Changes to a minibinder against phosphopantetheine binding protein

The target is a phosphopantetheine binding protein from Streptomycetaceae.

Target sequence: MEATQEETVLAIVRDVLGRPELSPDDDLFDHGGTSLSFVRVLARINQDLGVRVSATALGGVATPRNLAACAAAAAVPAVTAAES

Starting binder sequence: SFLEAMLPYLSPIGRLVVETFLEVKDDIEEILERRVGKRRAKKMMKQLPKDFKKEAERLHREDN

The predicted pose of the binder on its target:
Amino acid sequence: MEATQEETVLAIVRDVLGRPELSPDDDLFDHGGTSLSFVRVLARINQDLGVRVSATALGGVATPRNLAACAAAAAVPAVTAAES
Amino acid sequence: SFLEAMLPYLSPIGRLVVETFLEVKDDIEEILERRVGKRRAKKMMKQLPKDFKKEAERLHREDN
Repeated sequence: MEATQEETVLAIVRDVLGRPELSPDDDLFDHGGTSLSFVRVLARINQDLGVRVSATALGGVATPRNLAACAAAAAVPAVTAAES
Repeated sequence: SFLEAMLPYLSPIGRLVVETFLEVKDDIEEILERRVGKRRAKKMMKQLPKDFKKEAERLHREDN
């Protein structure tokens, strides 16, 4: 489940930045990302995965891996993730 | 701010982008301060509301 989320988050980050070669450990702000790009990524995660990632929880590390980990932590559902 | 005043007029996607920015802007500034220093970070943060206004309007337009 987390591995699938990580792949989804990585794809979002790559798409928003226009960098298909970006690795899960590459910080957005070191690889052409801007604050606008970062917010677009967070909005896309909310739209596509149904979770709201807290920027505070990132602890200053804006990698796709950390974004996915924070998304998994935010998605502690009492109910199933919305597949319908 | 003028971004908050825009919210009732935005599409659901545009509103999501603006609401996300307003929620995380202090964290973004903190990240930038660590990377480029306080002076440059403040300059970048002054530009962000204008960039988000443009992005929200673009997303609203694409929703038909």

Nothing here is measured: all structures and effects on binding are computed predictions.

Mutant 1. Q: Does Val17Ile + Leu32Thr give stronger predicted binding than its parent, the starting design? A: No, the two are about level, and the parent stays. In the binder's second helix, Ile17 reaches target Arg40, whereas valine only grazed Val39 and Ala43. Thr32 keeps a faint contact with target Ser35 and loses one with Phe29.

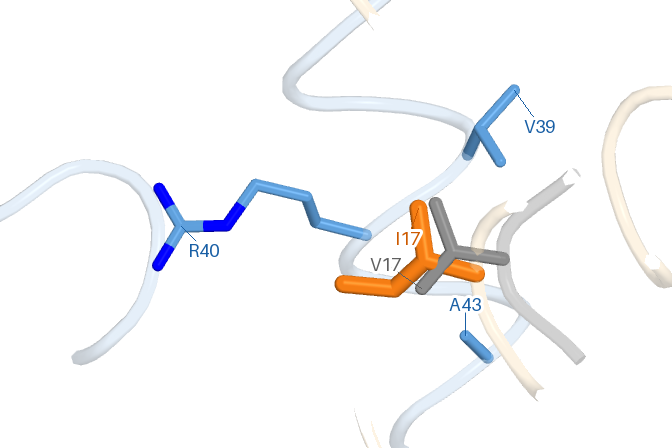
Val17Ile, with the old side chain gray, the new one orange, and target Val39, Arg40 and Ala43 blue. Here and below, any dashes link polar atoms that lie close in one sampled model; a bond that most other predictions lack is treated as absent in the text.

Mutant 2. Q: Does Val24Asn compromise recognition of the target? A: No, predicted recognition improves, and this mutant becomes the parent. Valine rested against target Leu42, while asparagine only brushes Val53. Binder Leu48 gains target Leu36, but other contacts disappear, so the improvement has no clear explanation.

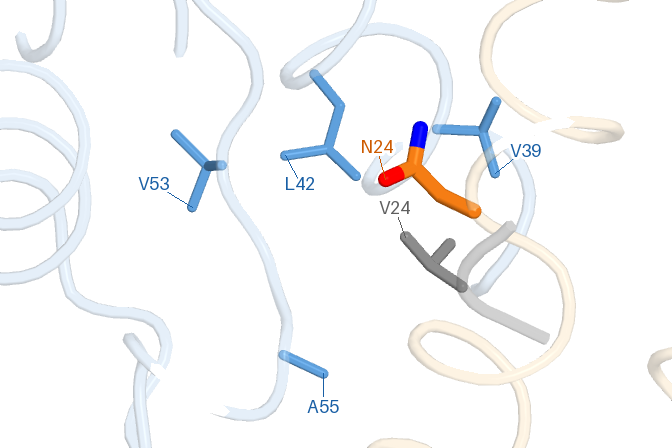
Val24Asn with target Val39, Leu42, Val53 and Ala55.

Mutant 3. Q: Which is predicted to bind more tightly, Thr20Val + Asp27Ala or the parent? A: Neither; they look equivalent, so the parent stays. Val20 adds target Val39 to its hydrophobic neighbors. Binder position 27 loses a hydrogen bond to the target's Ala55 backbone while binder Asn24 gains one, possibly an even trade.

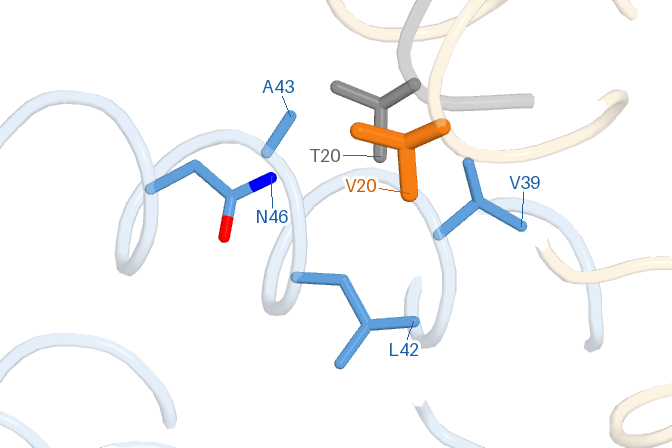
Thr20Val with target Val39, Leu42, Ala43 and Asn46.

Mutant 4. Q: Should I prioritize Ile13Ser when choosing binders to make? A: There is no particular reason to; predicted binding is about unchanged. Isoleucine only skimmed target Gln47 and serine finds no steady partner, so there was probably little to lose.

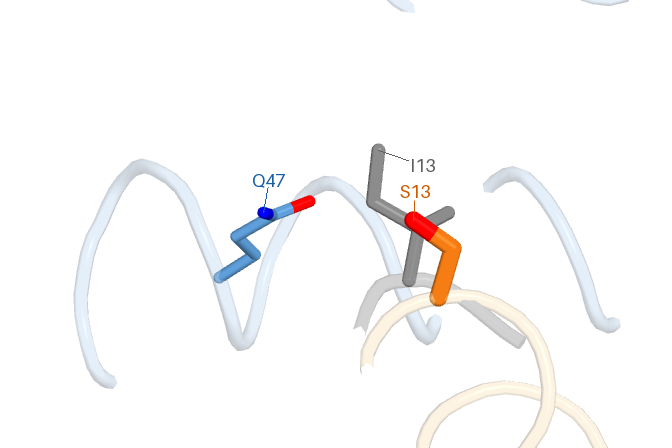
Ile13Ser with target Gln47.

Mutant 5. Q: Could Arg35Ala weaken the predicted interaction? A: Unlikely; it is expected to stay similar. The binder gives up a salt bridge to target Asp27 and most of this position's contact with Phe29. New contacts may compensate, including binder Leu32 against target Phe38 and a hydrogen bond from binder Arg34 to the target's Ala55 backbone. The parent keeps arginine.

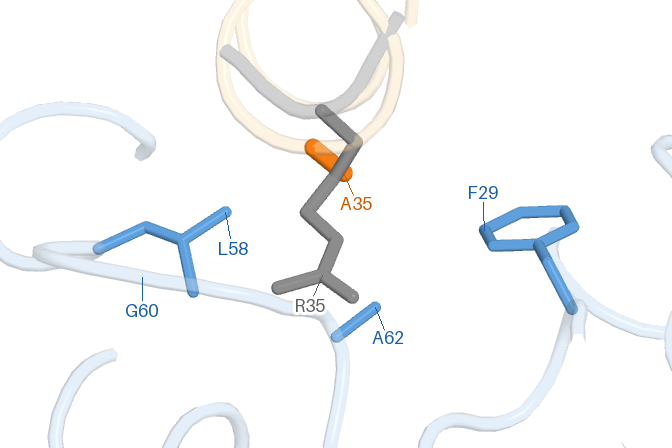
Arg35Ala with target Phe29, Leu58, Gly60 and Ala62, the old binder overlaid on the new pose.

Mutant 6. Q: Does Leu16Tyr bring about stronger predicted binding? A: No, modelled binding weakens. Leucine lies against Ala43 and Gln47 on a target helix. Tyrosine may be too bulky there, but this mutant's placement is too uncertain for its contacts to be read.

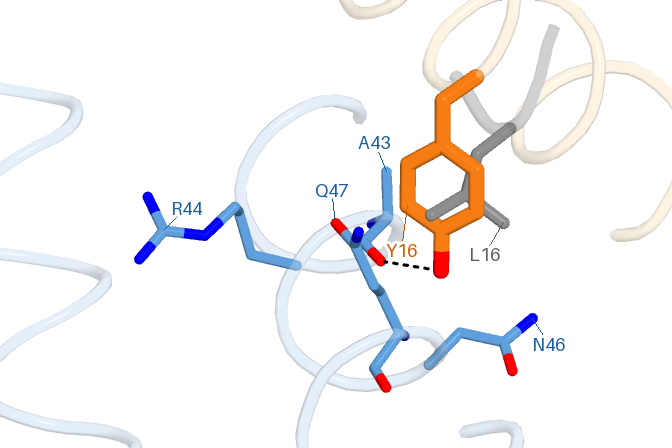
Leu16Tyr with target Ala43, Arg44, Asn46 and Gln47.

Mutant 7. Q: Does Glu23Asn compromise recognition? A: No, predicted recognition is essentially unaffected. Glutamate formed a salt bridge with Arg52 in a target loop, and the shorter, neutral asparagine makes no lasting contact. That charge pair appears dispensable, though the parent retains it.

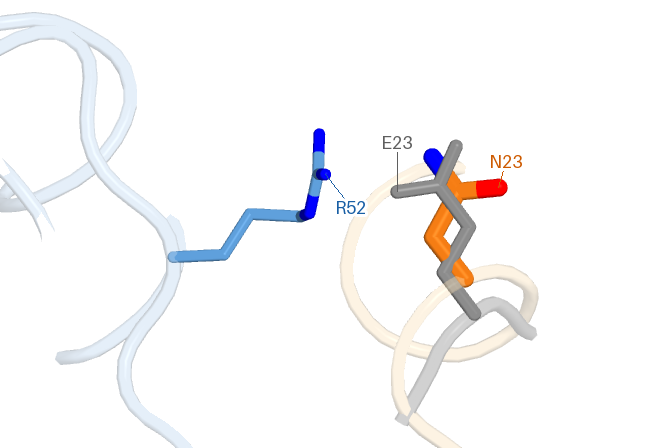
Glu23Asn with target Arg52.

Mutant 8. Q: Between Asp51Ser and the parent, which is modelled to bind more tightly? A: Neither, and the parent stays. In the binder's third helix, serine settles against target Leu36, which aspartate hardly reached, but the added contact brings no evident benefit.

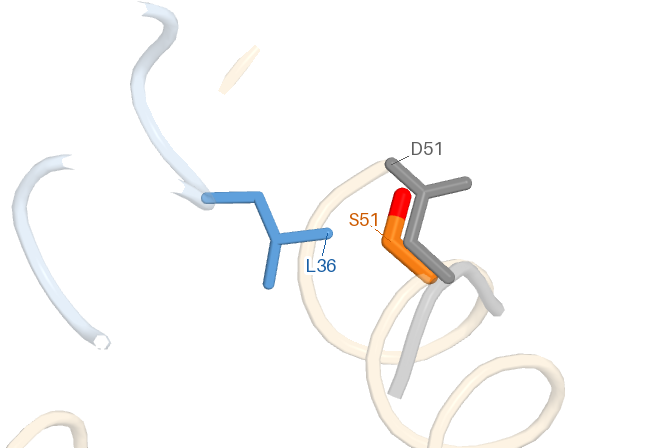
Asp51Ser with target Leu36.

Mutant 9. Q: Does Phe21Ile deserve priority? A: Not particularly; predicted binding holds steady, and the parent stays. Both side chains meet target Val39, suggesting that this hydrophobic contact needs no aromatic ring. Elsewhere, binder Ile13 gains contacts while binder Thr20 and Ile28 lose some.

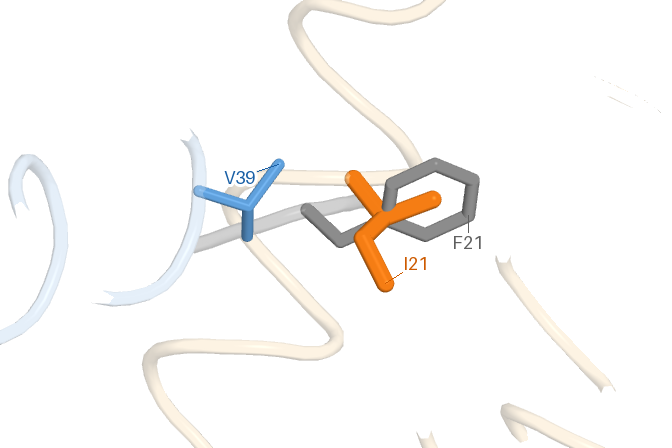
Phe21Ile with target Val39.

Mutant 10. Q: Could Ile13Arg + Ile31Met weaken the modelled interaction? A: Unlikely; the pair is predicted to strengthen it, and this mutant becomes the parent. Arg13 lies against target Gln47, which isoleucine only skimmed. Met31 keeps target Phe29 and Phe38 but leaves Ala55, whose backbone gains a hydrogen bond with binder Asn24. Longer, flexible side chains may fit better, though neither change can be credited alone.

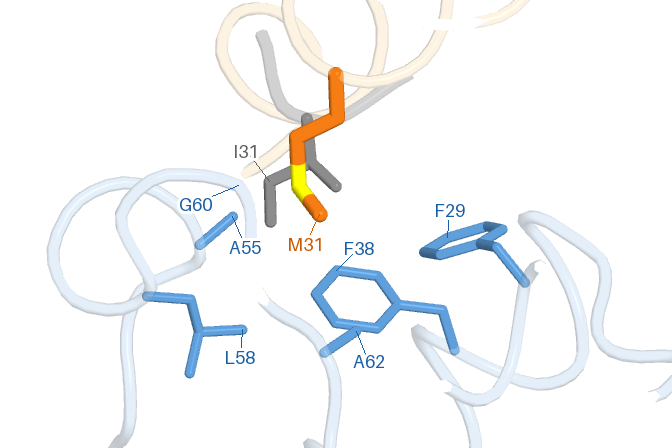
Ile31Met with target Phe29, Phe38, Ala55, Leu58, Gly60 and Ala62.

Mutant 11. Q: Does Phe52Tyr give stronger predicted binding than the parent? A: No, computed binding weakens. Tyrosine keeps the ring's contacts with target Leu36 and Val39 and adds a hydrogen bond to the Ser35 backbone. Taking a hydroxyl out of water beside these hydrophobic residues may cost more than that bond returns.

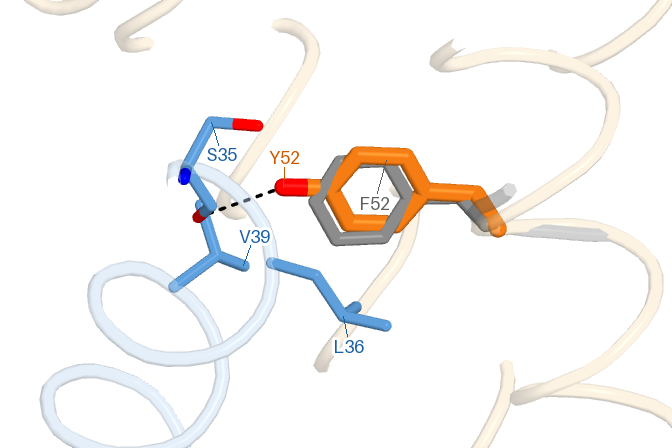
Phe52Tyr with target Ser35, Leu36 and Val39.

Mutant 12. Q: Does Asp27Phe + Arg35Met compromise recognition? A: Yes, predicted recognition suffers. Phe27 still meets target Ala55 but lacks aspartate's hydrogen bond to Thr56. Met35 retains target Phe29 but loses the salt bridge to target Asp27 and a hydrogen bond to the Gly60 backbone. Since Arg35Ala was tolerated, the bulky ring is a suspect, but the changes are not separated here.

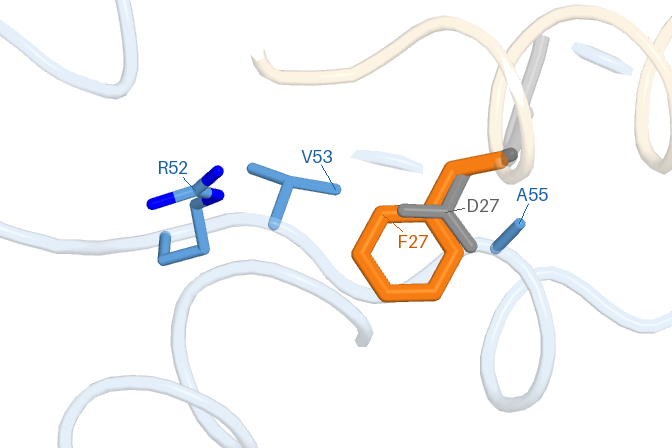
Asp27Phe with target Arg52, Val53 and Ala55, the old binder overlaid on the new pose.

Mutant 13. Q: Which is expected to bind more tightly, Arg13His + Leu16Tyr or the parent? A: The parent, by a wide predicted margin. His13 largely lets go of target Gln47. Tyr16 keeps target Ala43, Asn46 and Gln47 and hydrogen-bonds to the Gln47 backbone, yet binder Asn24 loses its bond to target Ala55. Tyrosine also fared poorly alone, and histidine may add to the harm.

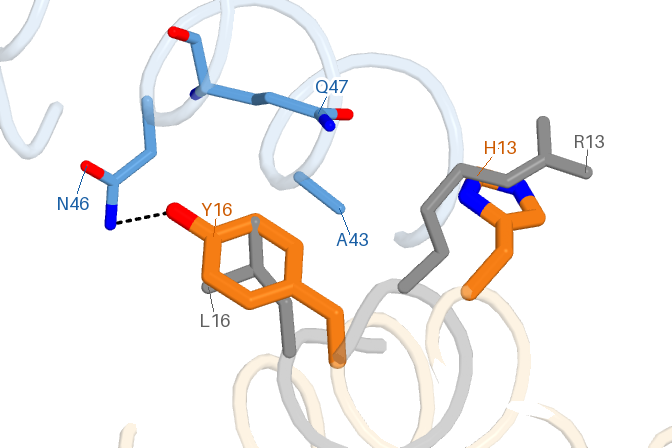
Arg13His + Leu16Tyr with target Ala43, Asn46 and Gln47.

Mutant 14. Q: Should I prioritize Glu55Asp? A: No, move it down the queue; predicted binding falls. Aspartate preserves the contact with target Leu36 and the salt bridge to Arg40. Its shorter reach may shift the binder, since contacts elsewhere vanish, including binder Asn24's hydrogen bond to target Ala55.

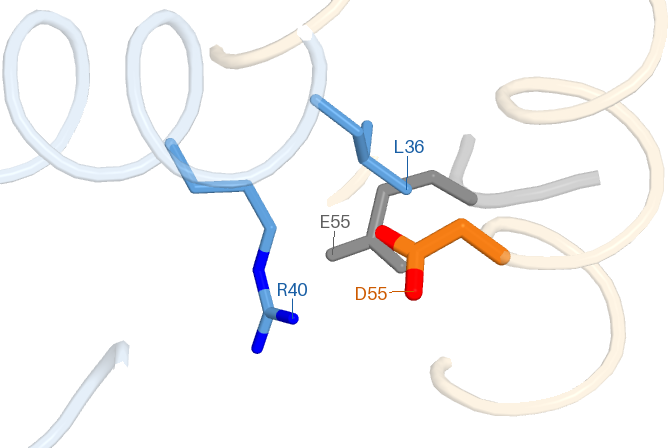
Glu55Asp with target Leu36 and Arg40.

Mutant 15. Q: Could Leu32Arg + Leu48Pro weaken the computed interaction? A: Yes, weakening is predicted. Arg32 gains target Phe29, and Pro48 meets target Ser35 as leucine did. Proline may disturb the binder's third helix, but its effect cannot be told apart from that of the new charge.

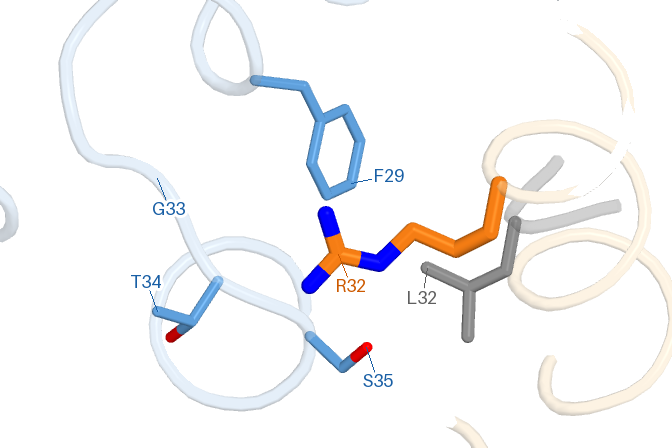
Leu32Arg with target Phe29, Gly33, Thr34 and Ser35.

Mutant 16. Q: Does Asp27Ala alone bring about stronger predicted binding? A: Yes, modelled binding is far stronger, and this mutant becomes the parent. Alanine stays against target Ala55 and gives up the hydrogen bond to Thr56. A small, uncharged side chain may suit this spot better than a carboxylate or a ring. Context seems to matter, since the same change brought no gain alongside Thr20Val in an earlier parent.

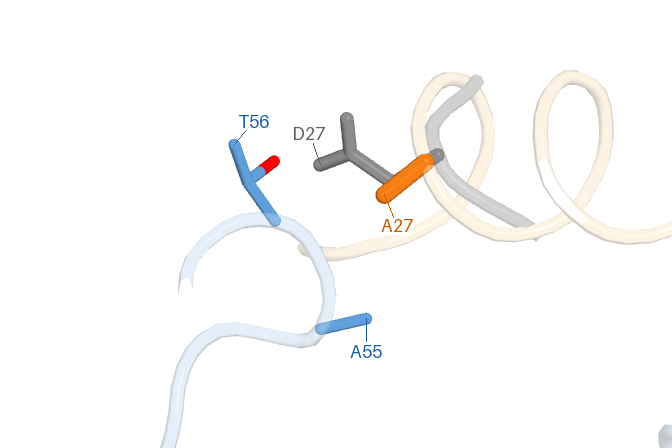
Asp27Ala with target Ala55 and Thr56.

Mutant 17. Q: Does Phe52Ala compromise recognition? A: No, predicted recognition improves, and the change is kept. The ring covered target Leu36 and Val39, whereas alanine only grazes Leu36. Binder Leu48 now meets both, suggesting that removing the ring lets it take over this hydrophobic patch.

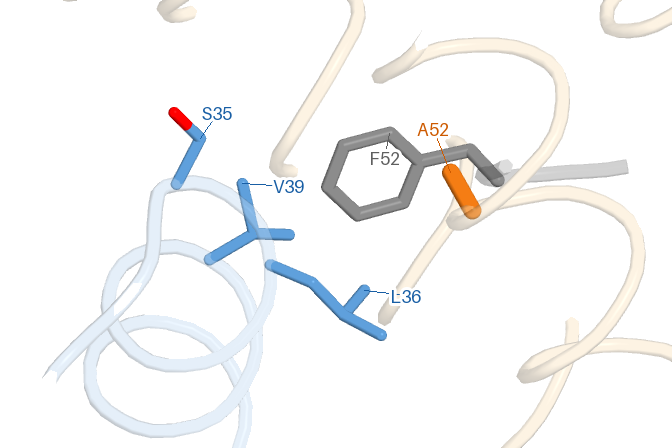
Phe52Ala with target Ser35, Leu36 and Val39.

The best design carries Ile13Arg + Val24Asn + Asp27Ala + Ile31Met + Phe52Ala. It is predicted to bind far better than the start, with a confidently modelled interface.

Final binder sequence: SFLEAMLPYLSPRGRLVVETFLENKDAIEEMLERRVGKRRAKKMMKQLPKDAKKEAERLHREDN

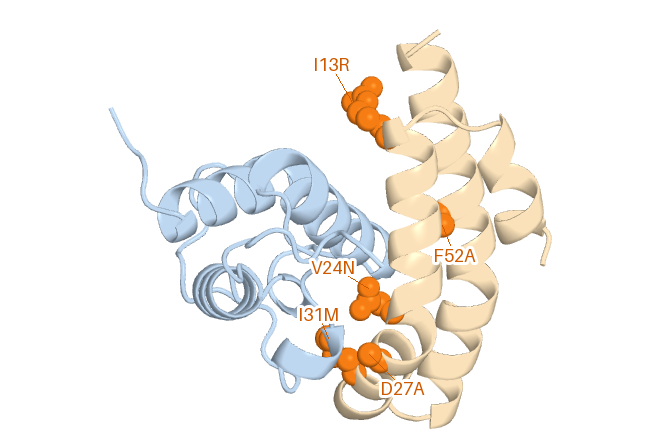
The final complex, with the target pale blue, the binder pale orange and side chains that differ from the start as orange spheres.

Along the binder's second helix, the predictions favor leucine at 16 against target Ala43, Asn46 and Gln47, and a compact residue at 20 against target Val39 and Leu42. They favor asparagine at 24, bonded to the target's Ala55 backbone, with alanine nearby at 27. Hydrophobic binder residues at 28, 31 and 32 cover target Phe29 and Phe38, with Met31 supported only together with Arg13. On the third helix, they favor Leu48 over target Leu36 and Val39, a small residue at 52, and glutamate at 55 to reach target Arg40.

The binder's salt bridges from 23 and 35 each look dispensable. The predictions disfavor tyrosine at 16 or 52 even when it adds a hydrogen bond, as well as aspartate at 55 and the pairs Asp27Phe + Arg35Met and Leu32Arg + Leu48Pro.